Side-chain changes in a minibinder against shikimate kinase

The target is shikimate kinase from an Actinomycetales bacterium.

Target sequence: MRPLALVGPPGSGKTAVGRLVAERRGLTFVDLDEAVAERHGHLGDLLLEGGSAAVAERALSTLREVLAEGTVVAVSSAVAGGEAARSALHGADVVYLASDLAHTFRRSGLNAPQPVSLFGSRAVWKALLDERDPGYRSLAGTVVAVGSLGLEEVADAVEEAVPR

Starting binder, 76 residues: NNSSPNAELIKVEEFGGDKDPIILVIFKLSPKVKIKSEKDADKEAKEIMKHFELDKKAKYRVKYDKDTRTLKIYLQ

Here is the predicted structure of the unmutated complex.
Amino acid sequence: MRPLALVGPPGSGKTAVGRLVAERRGLTFVDLDEAVAERHGHLGDLLLEGGSAAVAERALSTLREVLAEGTVVAVSSAVAGGEAARSALHGADVVYLASDLAHTFRRSGLNAPQPVSLFGSRAVWKALLDERDPGYRSLAGTVVAVGSLGLEEVADAVEEAVPR
Amino acid sequence: NNSSPNAELIKVEEFGGDKDPIILVIFKLSPKVKIKSEKDADKEAKEIMKHFELDKKAKYRVKYDKDTRTLKIYLQ
Repeated sequence: MRPLALVGPPGSGKTAVGRLVAERRGLTFVDLDEAVAERHGHLGDLLLEGGSAAVAERALSTLREVLAEGTVVAVSSAVAGGEAARSALHGADVVYLASDLAHTFRRSGLNAPQPVSLFGSRAVWKALLDERDPGYRSLAGTVVAVGSLGLEEVADAVEEAVPR
Repeated sequence: NNSSPNAELIKVEEFGGDKDPIILVIFKLSPKVKIKSEKDADKEAKEIMKHFELDKKAKYRVKYDKDTRTLKIYLQ
């Protein structure tokens, strides 16, 4: 089975949906941010010492290591487009979990609580979505609009986009 | 919007996933704003955070790059 990569901004449900799809299909689930932290240490220190570029470089390197047949990867938001990201995702099915500001702020329990509550700002969140959306669309073979869908409905749509 | 009187929001990044998220918010400062010290940078960051409703965060750090006139605010 081709690797499955879920891309999208914070609060899009990559982790929860990815974990559920992996469980349903008996696949390995990897959260890329966690995998980066395990290999490279505290992300805050890395970011402060080497900046966003250092984090992105490690995210891409780690992505190449974990992206394997029989794996579902929730891709770090640090990987948001460009040739290096496209190269690292070569051979994978890539699904973009697209959300909007209104649904992100209204959702409970699936897509939003942790990243949205940490921002607190609709303006900052909109800026993130607007900046990232073209990059995610350029990487993805399929876009799933999460809208008001529940966790299982989003997972169903992802699985339909990526047949066995 | 993406602007305050003295600054434009140019980028938002998130790291650390659900467990230890770090939010990086990057602003381009107006040429009329002068940052001569870390105290100046912190003062400007507080004004920006208030405008964008980010002052709810308990912890933050600030870095200013004078060559690019960018102010980076790290929120945890």

All structures and binding outcomes here are predictions, with no experimental measurement behind them.

If F15Y+G17P is introduced into the starting binder, binding is predicted to stay about the same. Tyr15 keeps the phenylalanine's contacts with the target's Leu47, Val55 and Ala78 and adds a hydrogen bond to Ser52. Pro17, which has no amide hydrogen, loses the glycine's backbone hydrogen bond to target Asp33. Gain and loss may cancel, and the starting binder remains the current lead.

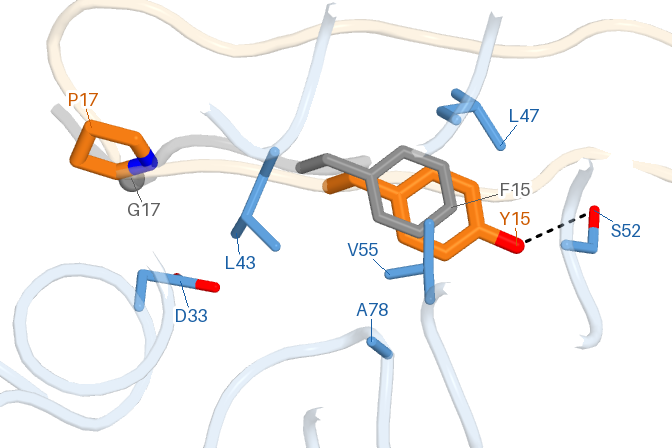
F15Y+G17P near target Asp33, Leu47, Ser52, Val55 and Ala78, with old side chains gray, new ones orange and target residues blue. Throughout, dashed lines are the polar contacts of just the one model drawn; the discussion ignores those that don't recur across predictions.

The V12A+K57H variant is predicted to engage the target more strongly than the current lead. On the first strand, Ala12 rests against target Ala127 and Leu128, where valine met Val124 and Leu128. In a loop, Lys57 only grazed target Leu118, whereas His57 lies against it and hydrogen-bonds to its backbone. Binder Glu13 also gains a salt bridge to target Arg132. Either change could be responsible, and both are carried forward.

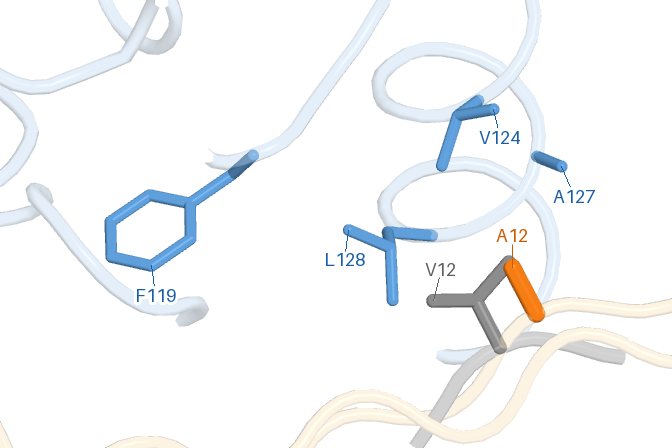
V12A beside target Phe119, Val124, Ala127 and Leu128.

Predicted affinity following F15W is maintained. Tryptophan touches the same target residues as phenylalanine, Leu47, Ser52, Val55 and Ala78, so this site seems to have room for a larger ring. Binder Glu13 loses its bonds to target Ser52 and Arg132, and the change is not kept.

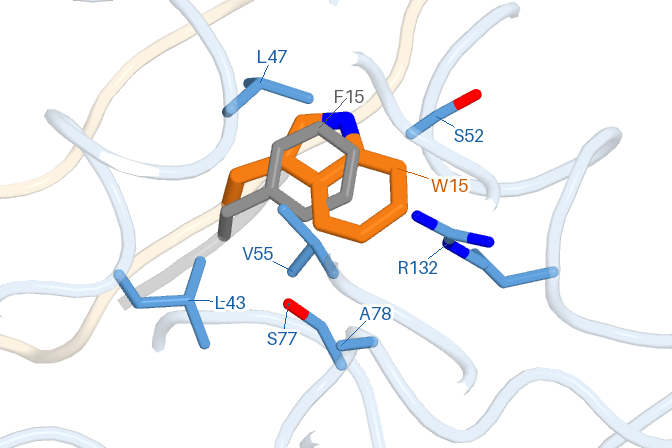
F15W among target Leu43, Leu47, Ser52, Val55, Ala78 and Arg132.

With E14D+Y74F, binding is expected to improve. The shorter Asp14 retains the glutamate's contacts with target Pro10, Ser77 and Arg132, while adding a salt bridge to Arg132 and contact with Leu128. On the fourth strand, Phe74 covers target Leu47 and Leu48 as tyrosine did, suggesting that the hydroxyl is dispensable. The individual contributions are unknown, and this design becomes the current lead.

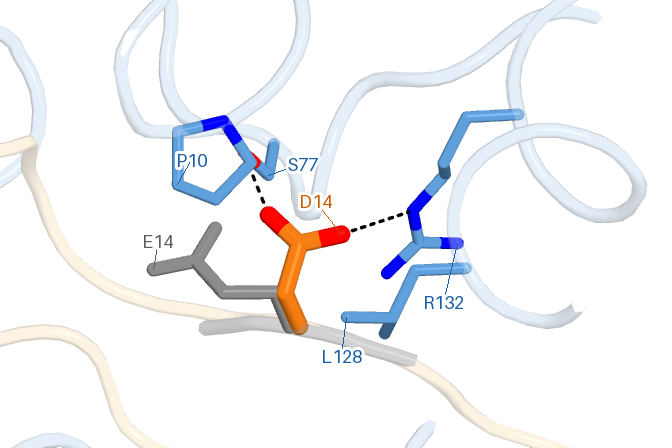
E14D with target Pro10, Ser77, Leu128 and Arg132.

The G16R+F52L variant binds far less strongly than the current lead in the prediction. Gly16 sits close to target Asp33, Leu43, Ser76 and Ser77, where arginine may be too bulky. Phe52, in the binder's first helix, had leaned on target Val124 and shared a backbone hydrogen bond with Ser121. The variant cannot be placed reliably, so its contacts offer no explanation.

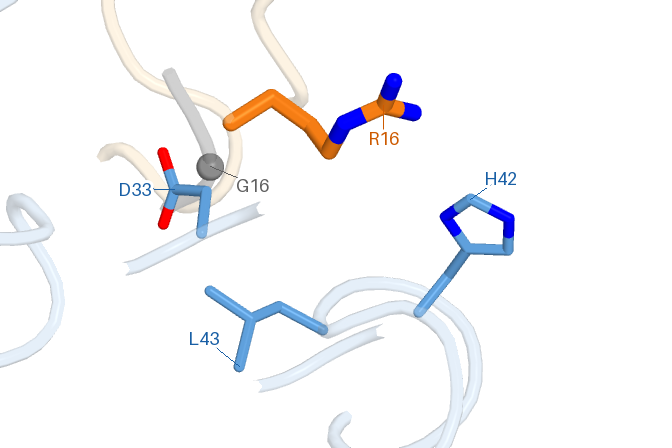
G16R near target Asp33, His42 and Leu43.

Computed affinity decreases after V25I+F74K. Ile25, on the second strand, reaches target Val124, which valine only brushed. Lys74 hydrogen-bonds to the backbone of target Gly44 and still meets Leu47, but leaves Leu48. A flexible, charged side chain is probably a poorer cover for these leucines than a ring.

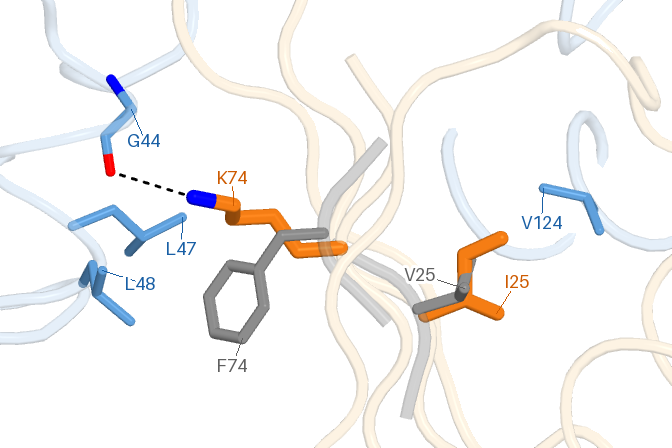
F74K and V25I with target Gly44, Leu47, Leu48 and Val124.

If F15R+R61I is introduced, binding is predicted to weaken greatly. Arg15 hydrogen-bonds to target Ser52 but abandons the nonpolar patch of Leu47, Val55 and Ala78. On the third strand, Ile61 loses the arginine's contact with target Leu48. Both changes remove packing, which likely outweighs the hydrogen bond.

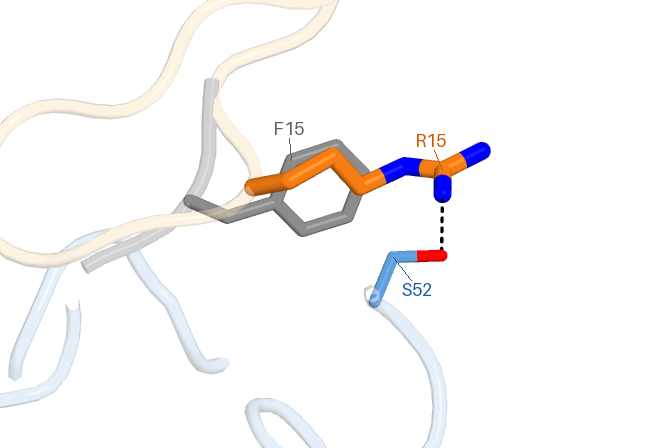
F15R beside target Ser52, with the old binder overlaid on the new pose.

The E13Y+G17H variant is modelled as engaging the target much less strongly. Tyr13 lies against target Glu131 and Arg132 but lacks the glutamate's salt bridge to Arg132 and hydrogen bond to Ser52. His17 trades the backbone bond with target Asp33 for a hydrogen bond to Asp31 and contact with Glu34. Binder Lys11 also loses its salt bridge to target Glu131, so disrupted charge pairing may contribute.

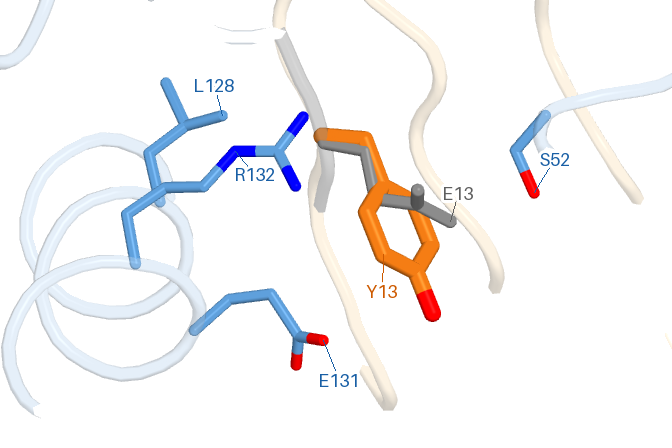
E13Y among target Ser52, Leu128, Glu131 and Arg132.

Predicted affinity following L9F+R61F falls. Phe9 meets target Ala127 instead of Val124, and Phe61 touches Leu47 as well as Leu48. Meanwhile, binder residues 11 to 13 lose contacts with target Glu131, Ala127 and Ser52. The new rings may unsettle the first strand more than their packing repays.

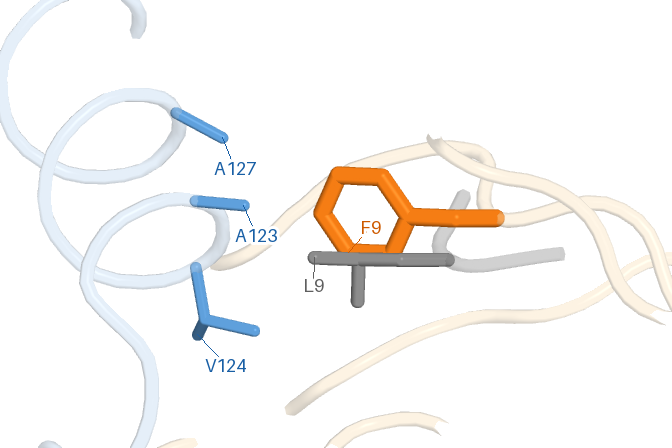
L9F beside target Ala123, Val124 and Ala127.

With F52T alone, binding is expected to weaken sharply. Threonine loses both the phenylalanine's contact with target Val124 and its backbone hydrogen bond to Ser121. Neighboring binder Glu53 also comes away from target Gly120 and Ser121. The large ring appears to hold this part of the binder against the target.

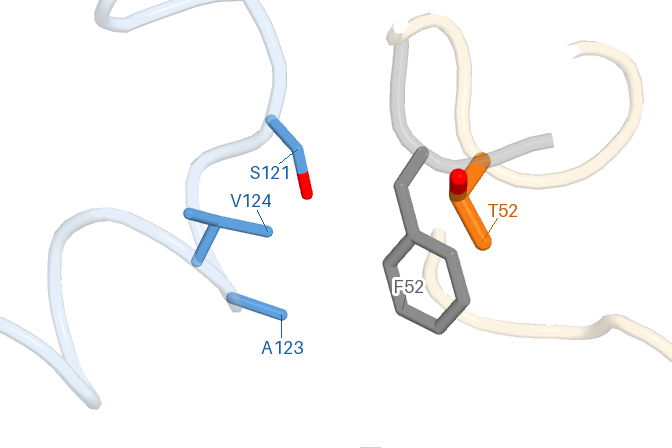
F52T near target Ser121, Ala123 and Val124.

The D14S+E53G variant is predicted to bind less strongly than the current lead. Ser14 keeps contact with target Pro10 but gives up the aspartate's links to Ser77, Leu128 and Arg132. Gly53 hardly reaches target Gly120, where glutamate had rested on Gly120 and Ser121. Either loss could explain the decline.

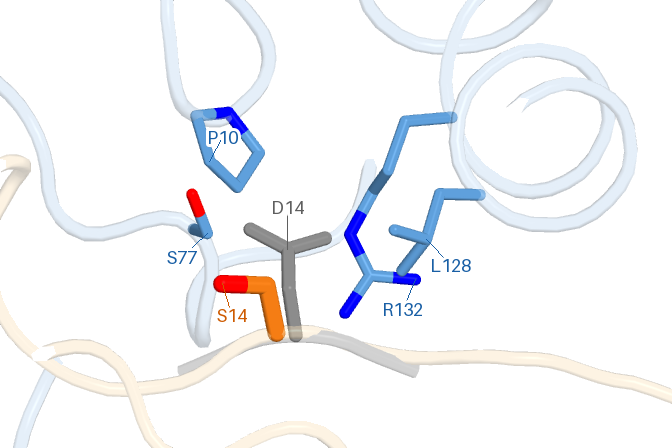
D14S with target Pro10, Ser77, Leu128 and Arg132.

Modelled affinity decreases with G16L+K63E. Leu16 gains contact with target Leu43 and a backbone hydrogen bond to Ser77, but binder Ile22 loses its own contact with Leu43. Lys63 had donated a hydrogen bond to the backbone of target Leu48, which glutamate cannot do. Crowding at 16 and the missing donor are both plausible causes.

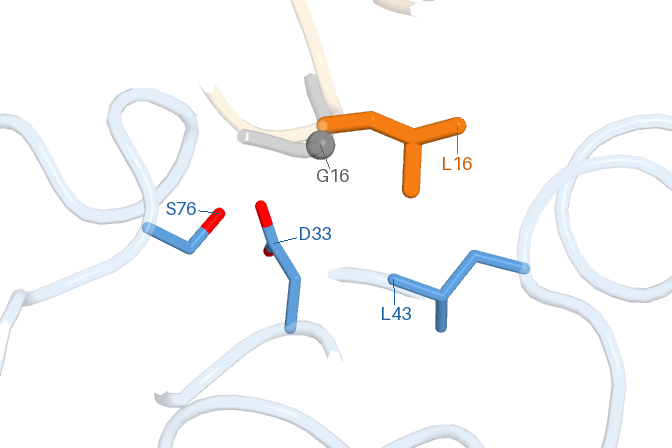
G16L near target Asp33, Leu43 and Ser76.

If L9E+F15D is introduced, predicted binding becomes far weaker. No dependable complex emerges, so only the old contacts are known: Leu9 with target Val124, and Phe15 with Leu47, Ser52, Val55 and Ala78. Placing carboxylates against these mostly nonpolar surfaces would probably cost hydration with little in return.

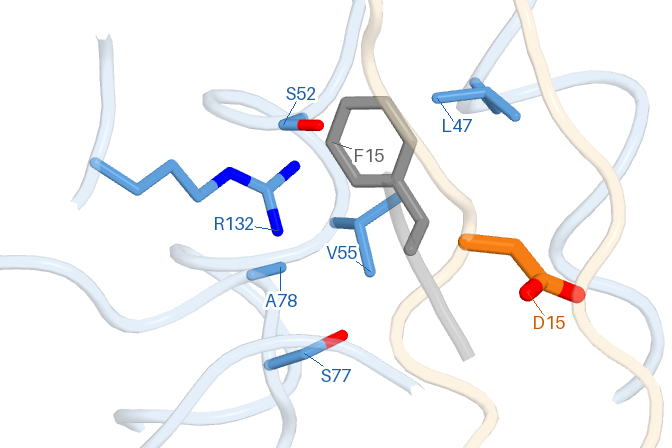
F15D with target Leu47, Ser52, Val55, Ala78 and Arg132.

The E13T+L54F variant engages the target less strongly in the model. Thr13 hydrogen-bonds to target Arg132 but cannot form the glutamate's salt bridge, and it loses Ser52. In the loop after the first helix, Phe54 extends the leucine's contact with target Val124 to Leu118, Phe119 and Gly120, while binder Phe15 loses target Val55. Broader contact does not ensure a better prediction.

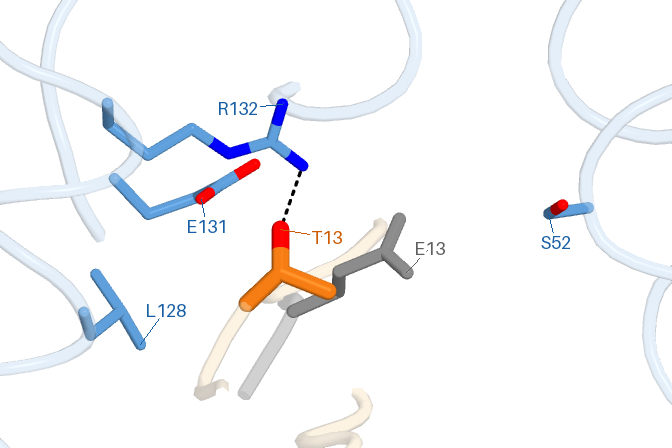
E13T among target Ser52, Leu128, Glu131 and Arg132.

Computed affinity following F15L+F74L drops steeply. Leu15 touches target Leu43 and Val55 but leaves Leu47, Ser52 and Ala78. Leu74 still meets target Leu47 and Leu48 and adds Gly44. Both side chains remain hydrophobic, so the size or flat shape of a ring probably matters at one position or both.

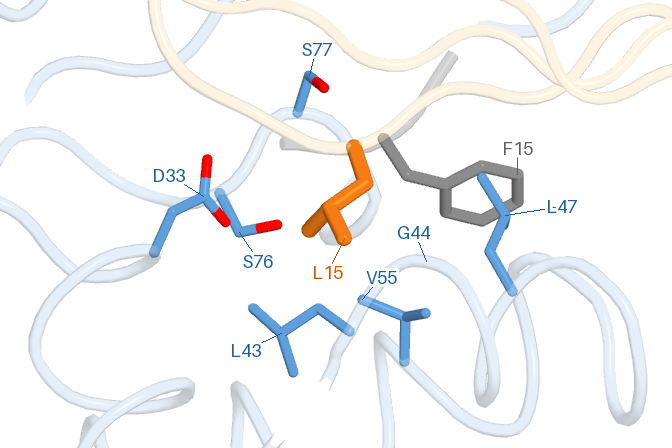
F15L near target Leu43, Leu47, Val55 and Ser77.

With K56P, binding is expected to stay about the same. Neither lysine nor proline at this loop position makes lasting contact with the target. Some contacts shift elsewhere with no evident net effect, and the current lead is unchanged.

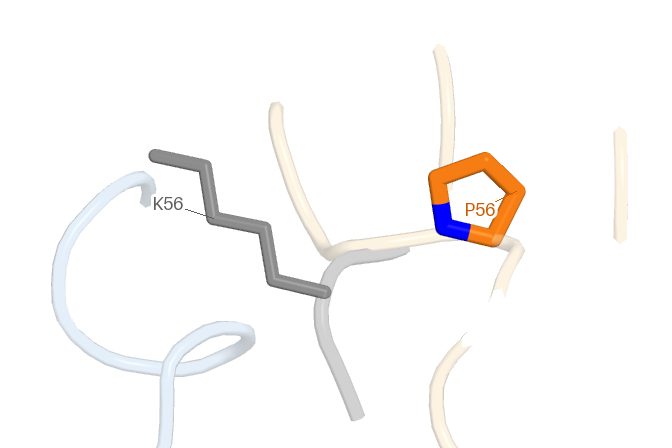
K56P with the old binder overlaid on the new pose and no target residue near enough to draw.

The K11F+F74L variant is predicted to bind much less strongly. Phe11 forfeits the lysine's salt bridge to target Glu131 and only skims Arg132. Leu74 meets target Gly44 and Leu48 but loses Leu47. The whole binder shifts, and its Ala12 leaves target Ala127 and Leu128, suggesting that one or both original residues help set its position.

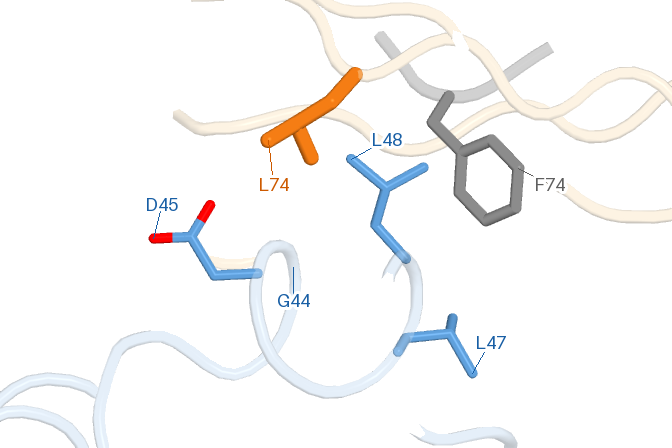
F74L beside target Gly44, Asp45, Leu47 and Leu48.

Predicted affinity following D18K increases. In the loop after the first strand, Asp18 had hydrogen-bonded to target Gly11 and Lys14. Lys18 instead forms salt bridges with target Asp31 and Asp33 and a hydrogen bond to Thr15, while binder Asp20 and Ile22 gain contact with target His42. Matching this acidic patch apparently outweighs losing the bonds from binder Glu13 to target Ser52 and from binder Asp14 to target Arg132's charged group. The change is kept.

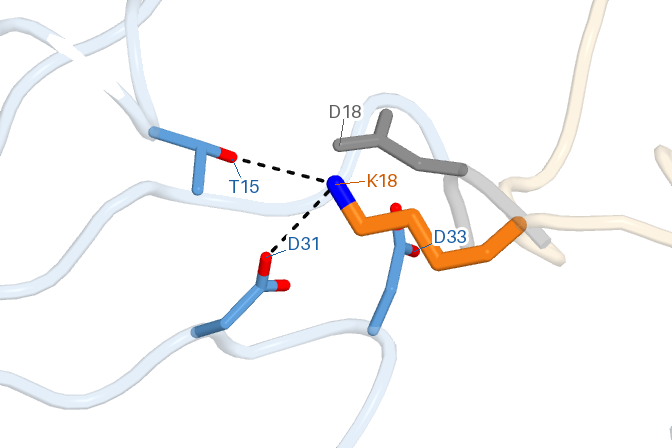
D18K with target Thr15, Asp31 and Asp33, the old binder overlaid on the new pose.

The best design overall carries V12A+E14D+D18K+K57H+Y74F. It is predicted to bind far better than the starting binder, with a confidently modelled interface.

Final sequence: NNSSPNAELIKAEDFGGKKDPIILVIFKLSPKVKIKSEKDADKEAKEIMKHFELDKHAKYRVKYDKDTRTLKIFLQ

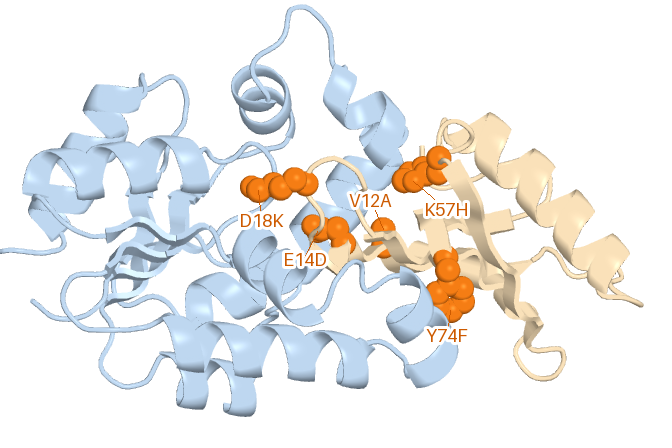
The final complex, with the target pale blue, the binder pale orange and side chains that differ from the start as orange spheres.

Against this target, the predictions favor aromatic rings on its nonpolar patches: binder position 15 against target Leu47, Val55 and Ala78, position 74 against Leu47 and Leu48, and position 52 against Val124. Position 15 tolerates tryptophan, and tyrosine alongside G17P. Designs with leucine or a charged residue at 15 or 74 all fare worse, although each carries a second change. Threonine at 52 is costly on its own.

The predictions also favor complementary charges, most clearly binder Lys18 facing target Asp31 and Asp33. Lys11 pairing with target Glu131 and acidic residues at 13 and 14 near target Arg132 look worth retaining, though the final model lacks their salt bridges to that arginine. Ala12 against target Ala127 and Leu128 and His57 at target Leu118 are supported as a pair, as are Asp14 and Phe74.

More tentatively, the predictions favor leaving binder Gly16 small and keeping Leu9 on target Val124, with Arg61 and Lys63 at target Leu48. They argue against putting charges on the nonpolar patches, or adding bulk that gains local contacts while displacing existing ones.